# A nanobody against ComFB, side chain by side chain

The chemical problem at this site on the bacterial competence protein ComFB is that greasy and charged side chains sit side by side. A mostly helical surface presents phenylalanine, valine and isoleucine among lysines, glutamates and an arginine, and a binder has to cover the first group without stripping water from the second for nothing in return.

The target sequence: MELYNYMEEVVYRYVDEVLKKFDNEVCKCEKCRLDIIALALNNLPPRYTVTEKGKLFTKVKEMESQYGVDIIREITKAIEVVSKKPRHDC

The starting nanobody: QVQLQESGGGLVQAGGSLRLSCTTSGFTDYIISLSWFRQAPGEEREFVGRINAFTGRTRYADSVKGRFTISRDNAKNTFYLQMNSLKTEDTAVYYCAADVFLDDPPYWGQGTQVTVSS

This is the structural model for those sequences.
């Protein structure tokens, strides 16, 4: 039994798929990727639970079905913010 | 599954204006961006501009900046390319395209002809 935030798991899974839809117009380095994830998570409601690690995947799939569009929206907004002011030299 | 249909192409004199429309249908909720491309005969397809479906932010090719504007009407599932100060070099088939979450390659319309006469 461990404490998880489902929103972290879904955002980690989605961010790379959304970034694929931004050709070479944005920096995709690991620093920018983590900044995007952090900003998106700070604008999404957390979804904490206590569960077994083996059941985490089922909870993640439920989150995707309920909030998918909102999560894509916040990731896309975060990409545009980070792309304009990266917190490292690109 | 996303389907796109362009309209509004035609013949226009240099210096004139034309507005193209692209109507989207099907499962449109996961469209990330909507783009316009153009292709003149014997040329490769050229990027014209893009609008992000969630933020409304636009980006344009240098050759059209200041002359072309992309806008969207979410109620009609339609986005537009307003073309002003048209030049003979703008003569091409114009295509709209949609980039959709988890789908590759992009979805494309069939194109609409724009002809700019001198």

Residues are numbered sequentially along each chain, not by an antibody convention. Nothing here has been measured, and every structure and outcome is a computed prediction.

In the starting model, binder Y30 in CDR1, F54 in CDR2 and F101 in CDR3 all meet target I72. CDR3 also gathers around target K21, while binder R50 and R59 form salt bridges with target E25. Each step makes one or two replacements in the incumbent, the best design so far, and is judged against it.

## CDR1 and CDR2 opposite target F22

The first step is S33L+N52M, and its predicted effect is positive. In CDR1, S33 has no lasting contact, whereas leucine reaches target K21 and F22. In CDR2, N52 only grazes target F22, T76 and E80, whereas methionine settles against F22. Binder I32 gains contact with the same ring. Covering it with nonpolar side chains is the likely benefit, though the two replacements cannot be credited separately. Both are carried forward.

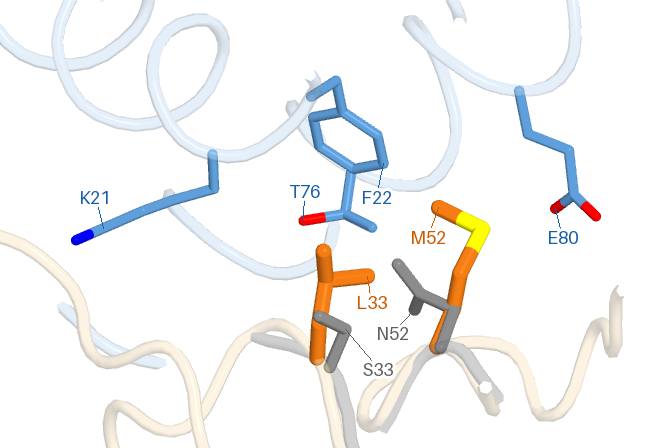
S33L+N52M beside target K21, F22, T76 and E80, with old side chains in gray, new ones in orange and target residues in blue. Only one of the repeated predictions is pictured each time, with dashes for its possible hydrogen bonds; the text counts only contacts that most of the models share.

## CDR2, from target E25 to the R73 helix

R50I+R57E scores far below the incumbent, and the nanobody can no longer be placed with confidence. Isoleucine cannot keep the salt bridge from R50 to target E25. Binder R57 lies on target E80, close to the like charge of K84, so glutamate there may simply trade one repulsion for another. Either replacement could be responsible.

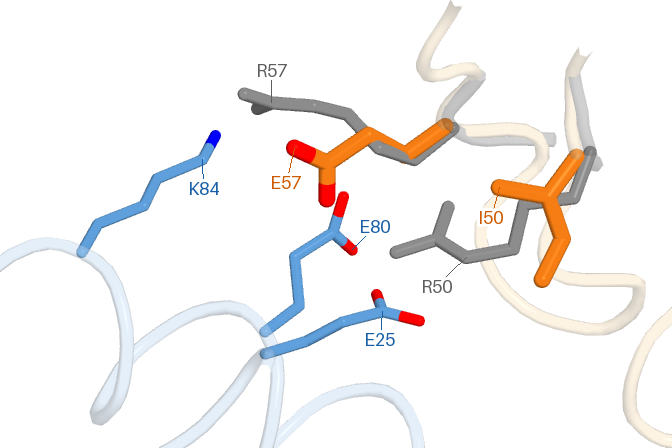
R50I+R57E laid onto the earlier design's pose, with target E25, E80 and K84.

With R50G+T55S, the predicted effect is strongly negative, again without a reliable pose. Glycine removes the charge that pairs with target E25, and serine takes a methyl group from a threonine that rests on target T76, K77 and E80. Loss of R50 is common to this step and the previous one, which makes it a suspect without isolating it.

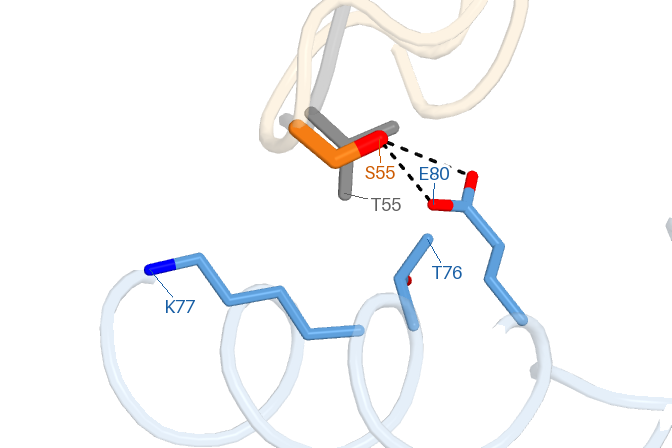
T55S with target T76, K77 and E80.

F54H+R57S scores about level with the incumbent and is not kept. F54 spreads across target V69, I72, R73 and T76, of which histidine retains only R73. Serine at 57 stays against target E80, adds a hydrogen bond to it and removes the positive charge near target K84. A loss and a gain may be cancelling, or both replacements may be mild.

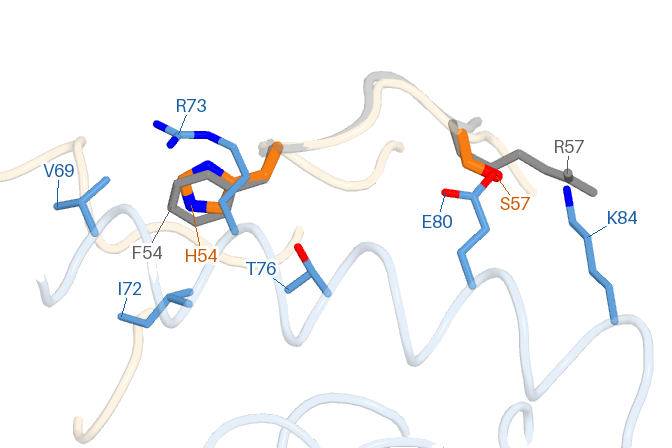
F54H+R57S with target V69, I72, R73, T76, E80 and K84.

F54E alone has a large negative predicted effect. No dependable pose remains to inspect, but a carboxylate is presumably a poor substitute for a ring that covers target V69 and I72, since burying a charge against hydrocarbon is costly.

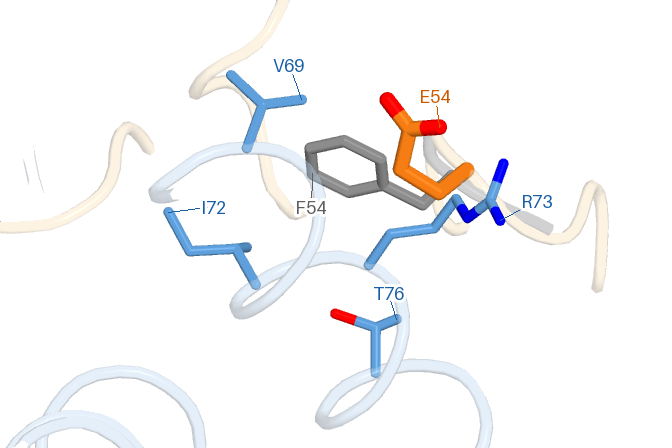
F54E beside target V69, I72, R73 and T76.

Next comes M52H, which scores far below the incumbent. Methionine lies against target F22, and with histidine the nanobody's placement becomes uncertain. A rigid, polar ring probably fits badly in a space to which a flexible, nonpolar chain can adapt.

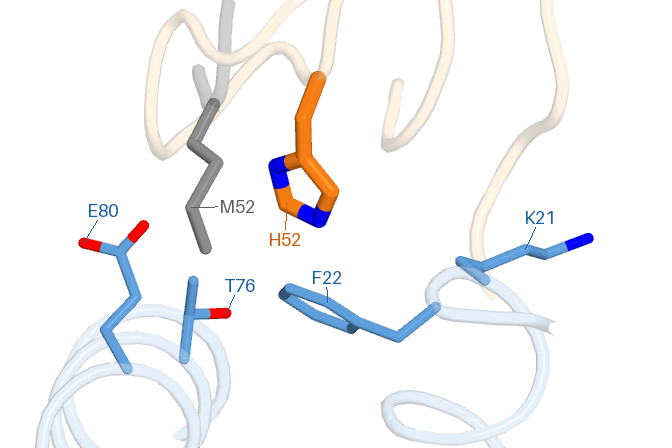
M52H with target K21, F22, T76 and E80.

## CDR3 along target E17 and K21

For V100D, the predicted effect is strongly negative. V100 hydrogen-bonds to target K21 through its backbone, which aspartate could also do, so the contacts do not explain why the variant lacks a trustworthy pose. One possibility is that another acid among binder D99, D103 and D104 disturbs the loop.

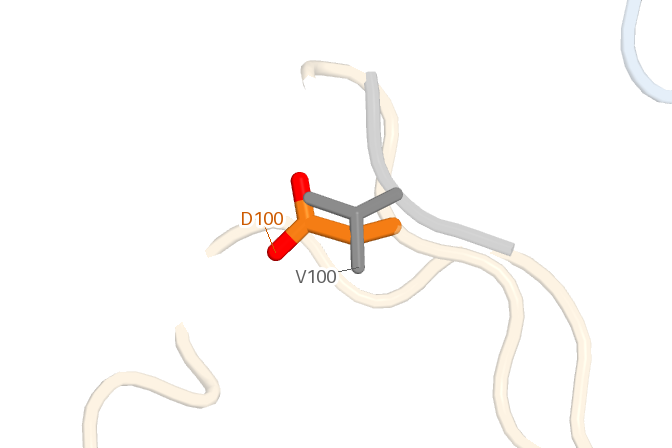
V100D, with no target residue near enough to be drawn.

L102G scores above the incumbent. Leucine leans on target E17 and glycine hardly reaches it, so added packing is not the explanation. Glycine may instead let the loop adopt a more comfortable backbone conformation. It joins L33 and M52 in the new incumbent.

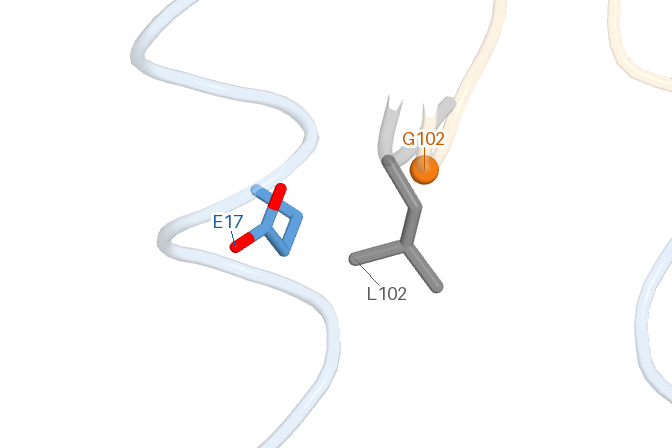
L102G next to target E17.

## Binder positions 54 and 50, facing target R73 and E25

F54E, now made with G102 in place, scores below the incumbent. This time there is a pose to read. Glutamate lies along target R73 and T76 and forms a salt bridge with R73, but the ring's contacts with target V69 and I72 disappear, and binder I32 also loses I72. The ion pair apparently does not repay the lost nonpolar contact.

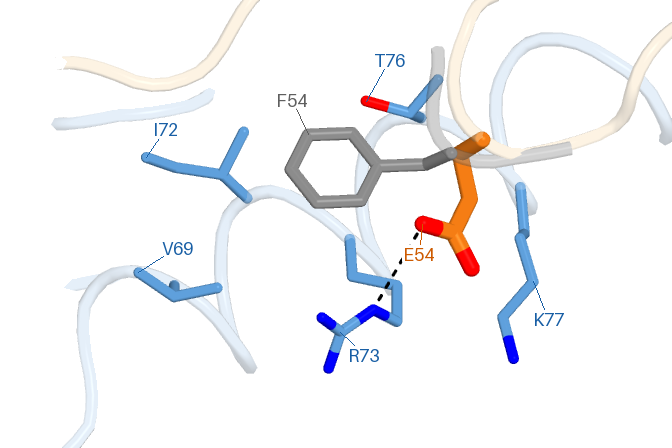
F54E with target V69, I72, R73, T76 and K77.

The predicted effect of F54Q is negative. Glutamine keeps target R73 but gives up V69 and I72, and binder I32 again parts from I72. Since a neutral side chain of glutamate's shape also falls short, charge is unlikely to be the whole problem.

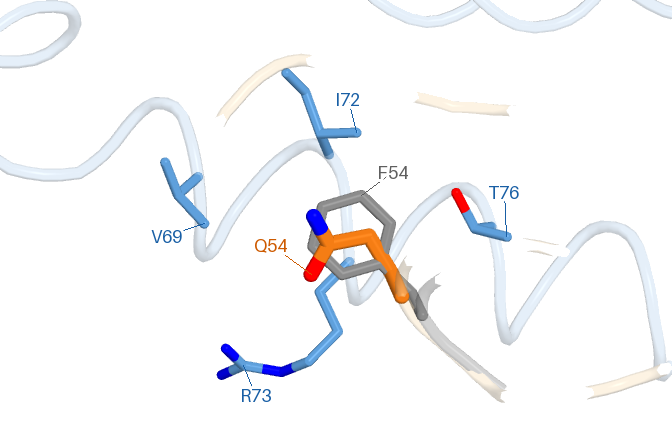
F54Q with target V69, I72, R73 and T76.

F54D scores far below the incumbent. Aspartate touches target R73 and pairs with its charge, yet leaves V69 and I72 without the ring. Its shorter chain may hold the carboxylate nearer the nonpolar surface, which would account for a larger penalty than glutamate pays in the same background.

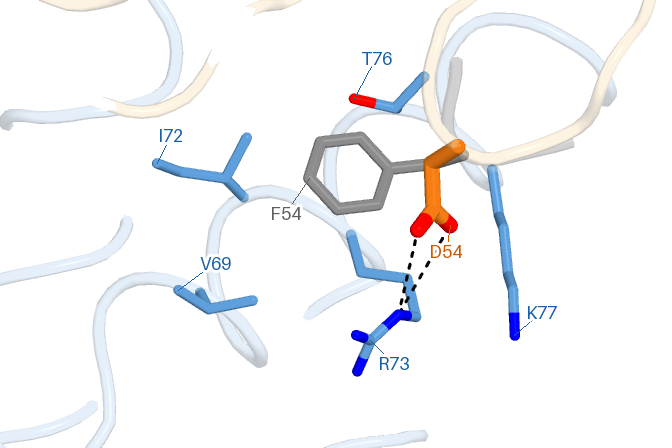
F54D with target V69, I72, R73, T76 and K77.

R50K+F54D has a strongly negative predicted effect and yields no convincing pose. Lysine keeps the positive charge, though it may not reproduce arginine's geometry against target E25. F54D is already very costly alone, so this step says little about the lysine.

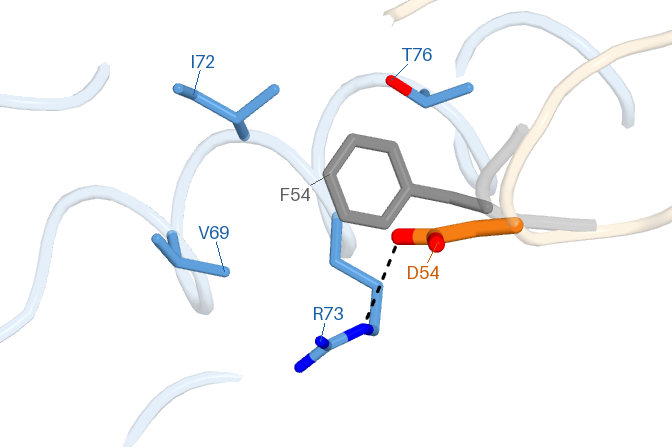
F54D beside target V69, I72, R73 and T76.

The pair R50H+F54W scores far below the incumbent, with the binding mode unresolved. Histidine is shorter than arginine and mostly neutral, so it is an unlikely partner for target E25. Tryptophan is aromatic but may be too bulky for phenylalanine's place on target V69, I72 and R73. With R50 replaced too, its own effect stays unknown.

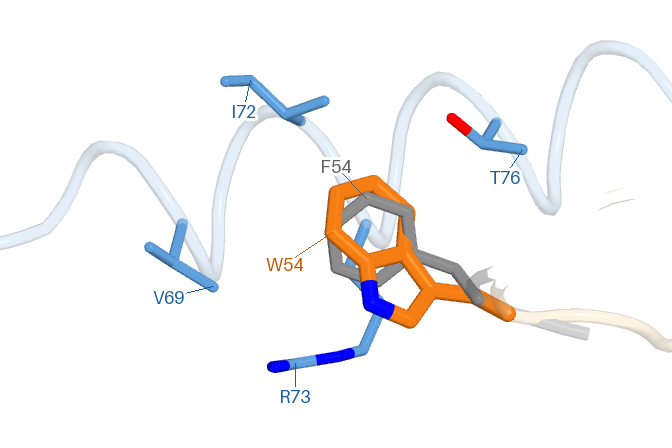
F54W with target V69, I72, R73 and T76.

## The flanks of CDR2 and the edge of CDR1

For M52V+R59K, the predicted effect is positive. Methionine touches target F22 and T76 in the incumbent, while valine keeps only F22, and binder I32 gains contact with target K21. Lysine at 59 just brushes target E25, where arginine makes a salt bridge. A compact, branched side chain at 52 may cover F22 with less freedom to lose, although this step alone cannot divide the credit. Both replacements pass into the incumbent.

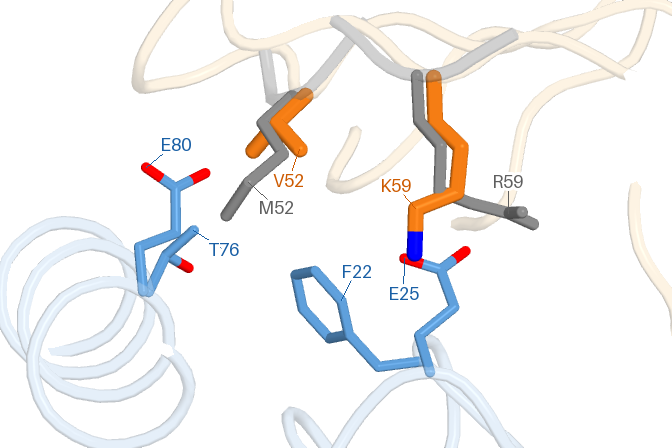
M52V+R59K with target F22, E25, T76 and E80.

D29E+F54E scores below this incumbent. In CDR1, D29 skims target V69, and glutamate there finds no steady partner. At 54, glutamate again bridges to target R73 and touches T76 while abandoning V69 and I72, and binder I32 loses I72. Binder V52 gains contact with target E80, and binder D104 a salt bridge with target K20, evidently without making up the difference. The resemblance to F54E alone suggests that the missing ring is the main cost.

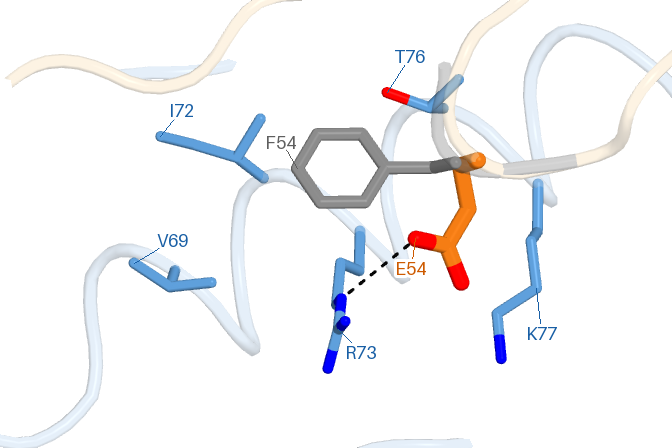
F54E beside target V69, I72, R73, T76 and K77.

K59R leaves the prediction essentially unchanged, so lysine stays. Arginine rests against target E25, which lysine scarcely reaches, to no evident advantage. Because this variant holds V52 with the original R59, it points to M52V as the source of the earlier gain.

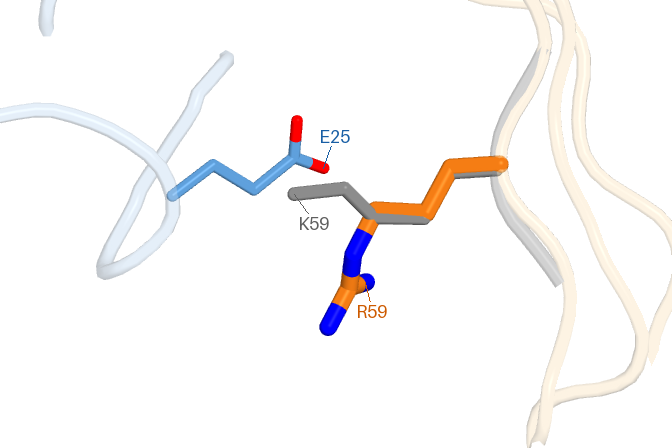
K59R next to target E25.

## The interface as a whole

The best design of the series is the incumbent established by M52V+R59K. It differs from the start by S33L+N52V+R59K+L102G, scores far above it and has a confidently predicted interface.

Its sequence: QVQLQESGGGLVQAGGSLRLSCTTSGFTDYIILLSWFRQAPGEEREFVGRIVAFTGRTKYADSVKGRFTISRDNAKNTFYLQMNSLKTEDTAVYYCAADVFGDDPPYWGQGTQVTVSS

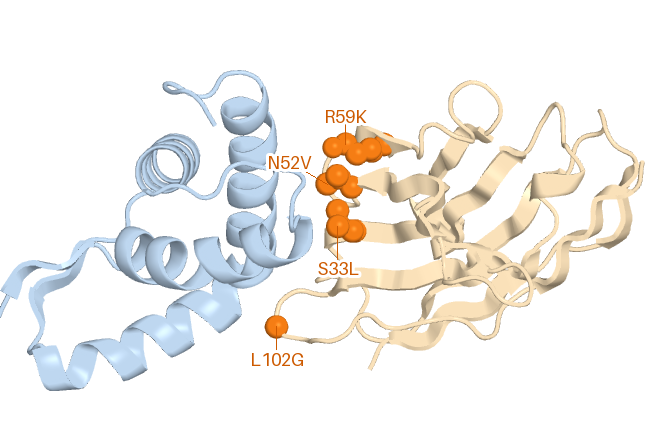
The whole final complex, with the target in pale blue, the binder in pale orange and side chains that differ from the start as orange spheres.

The predictions favor a nonpolar cover over target V18, F22, V69 and I72. Binder Y30, I32 and F101 supply much of it, although none is varied here. Leucine at 33 and an aliphatic residue at 52, with valine the best of those tried, cover target F22. Phenylalanine suits position 54, where histidine keeps pace in its one appearance, alongside R57S.

Around that core, the models favor keeping binder R50 opposite target E25, with the caveat that it is never replaced alone, while position 59 accepts lysine or arginine. Binder T55 hydrogen-bonds to target E80. CDR3 holds target K21 through the backbone of V100 and D103, and glycine is preferred to leucine at 102, where the final model shows a backbone hydrogen bond to target E17.

What the predictions disfavor is histidine at 52, aspartate at 100, and an acid or glutamine at 54. Even where an acid at 54 gains a salt bridge with target R73, the modelled interface does better with the phenyl ring lying across the helix.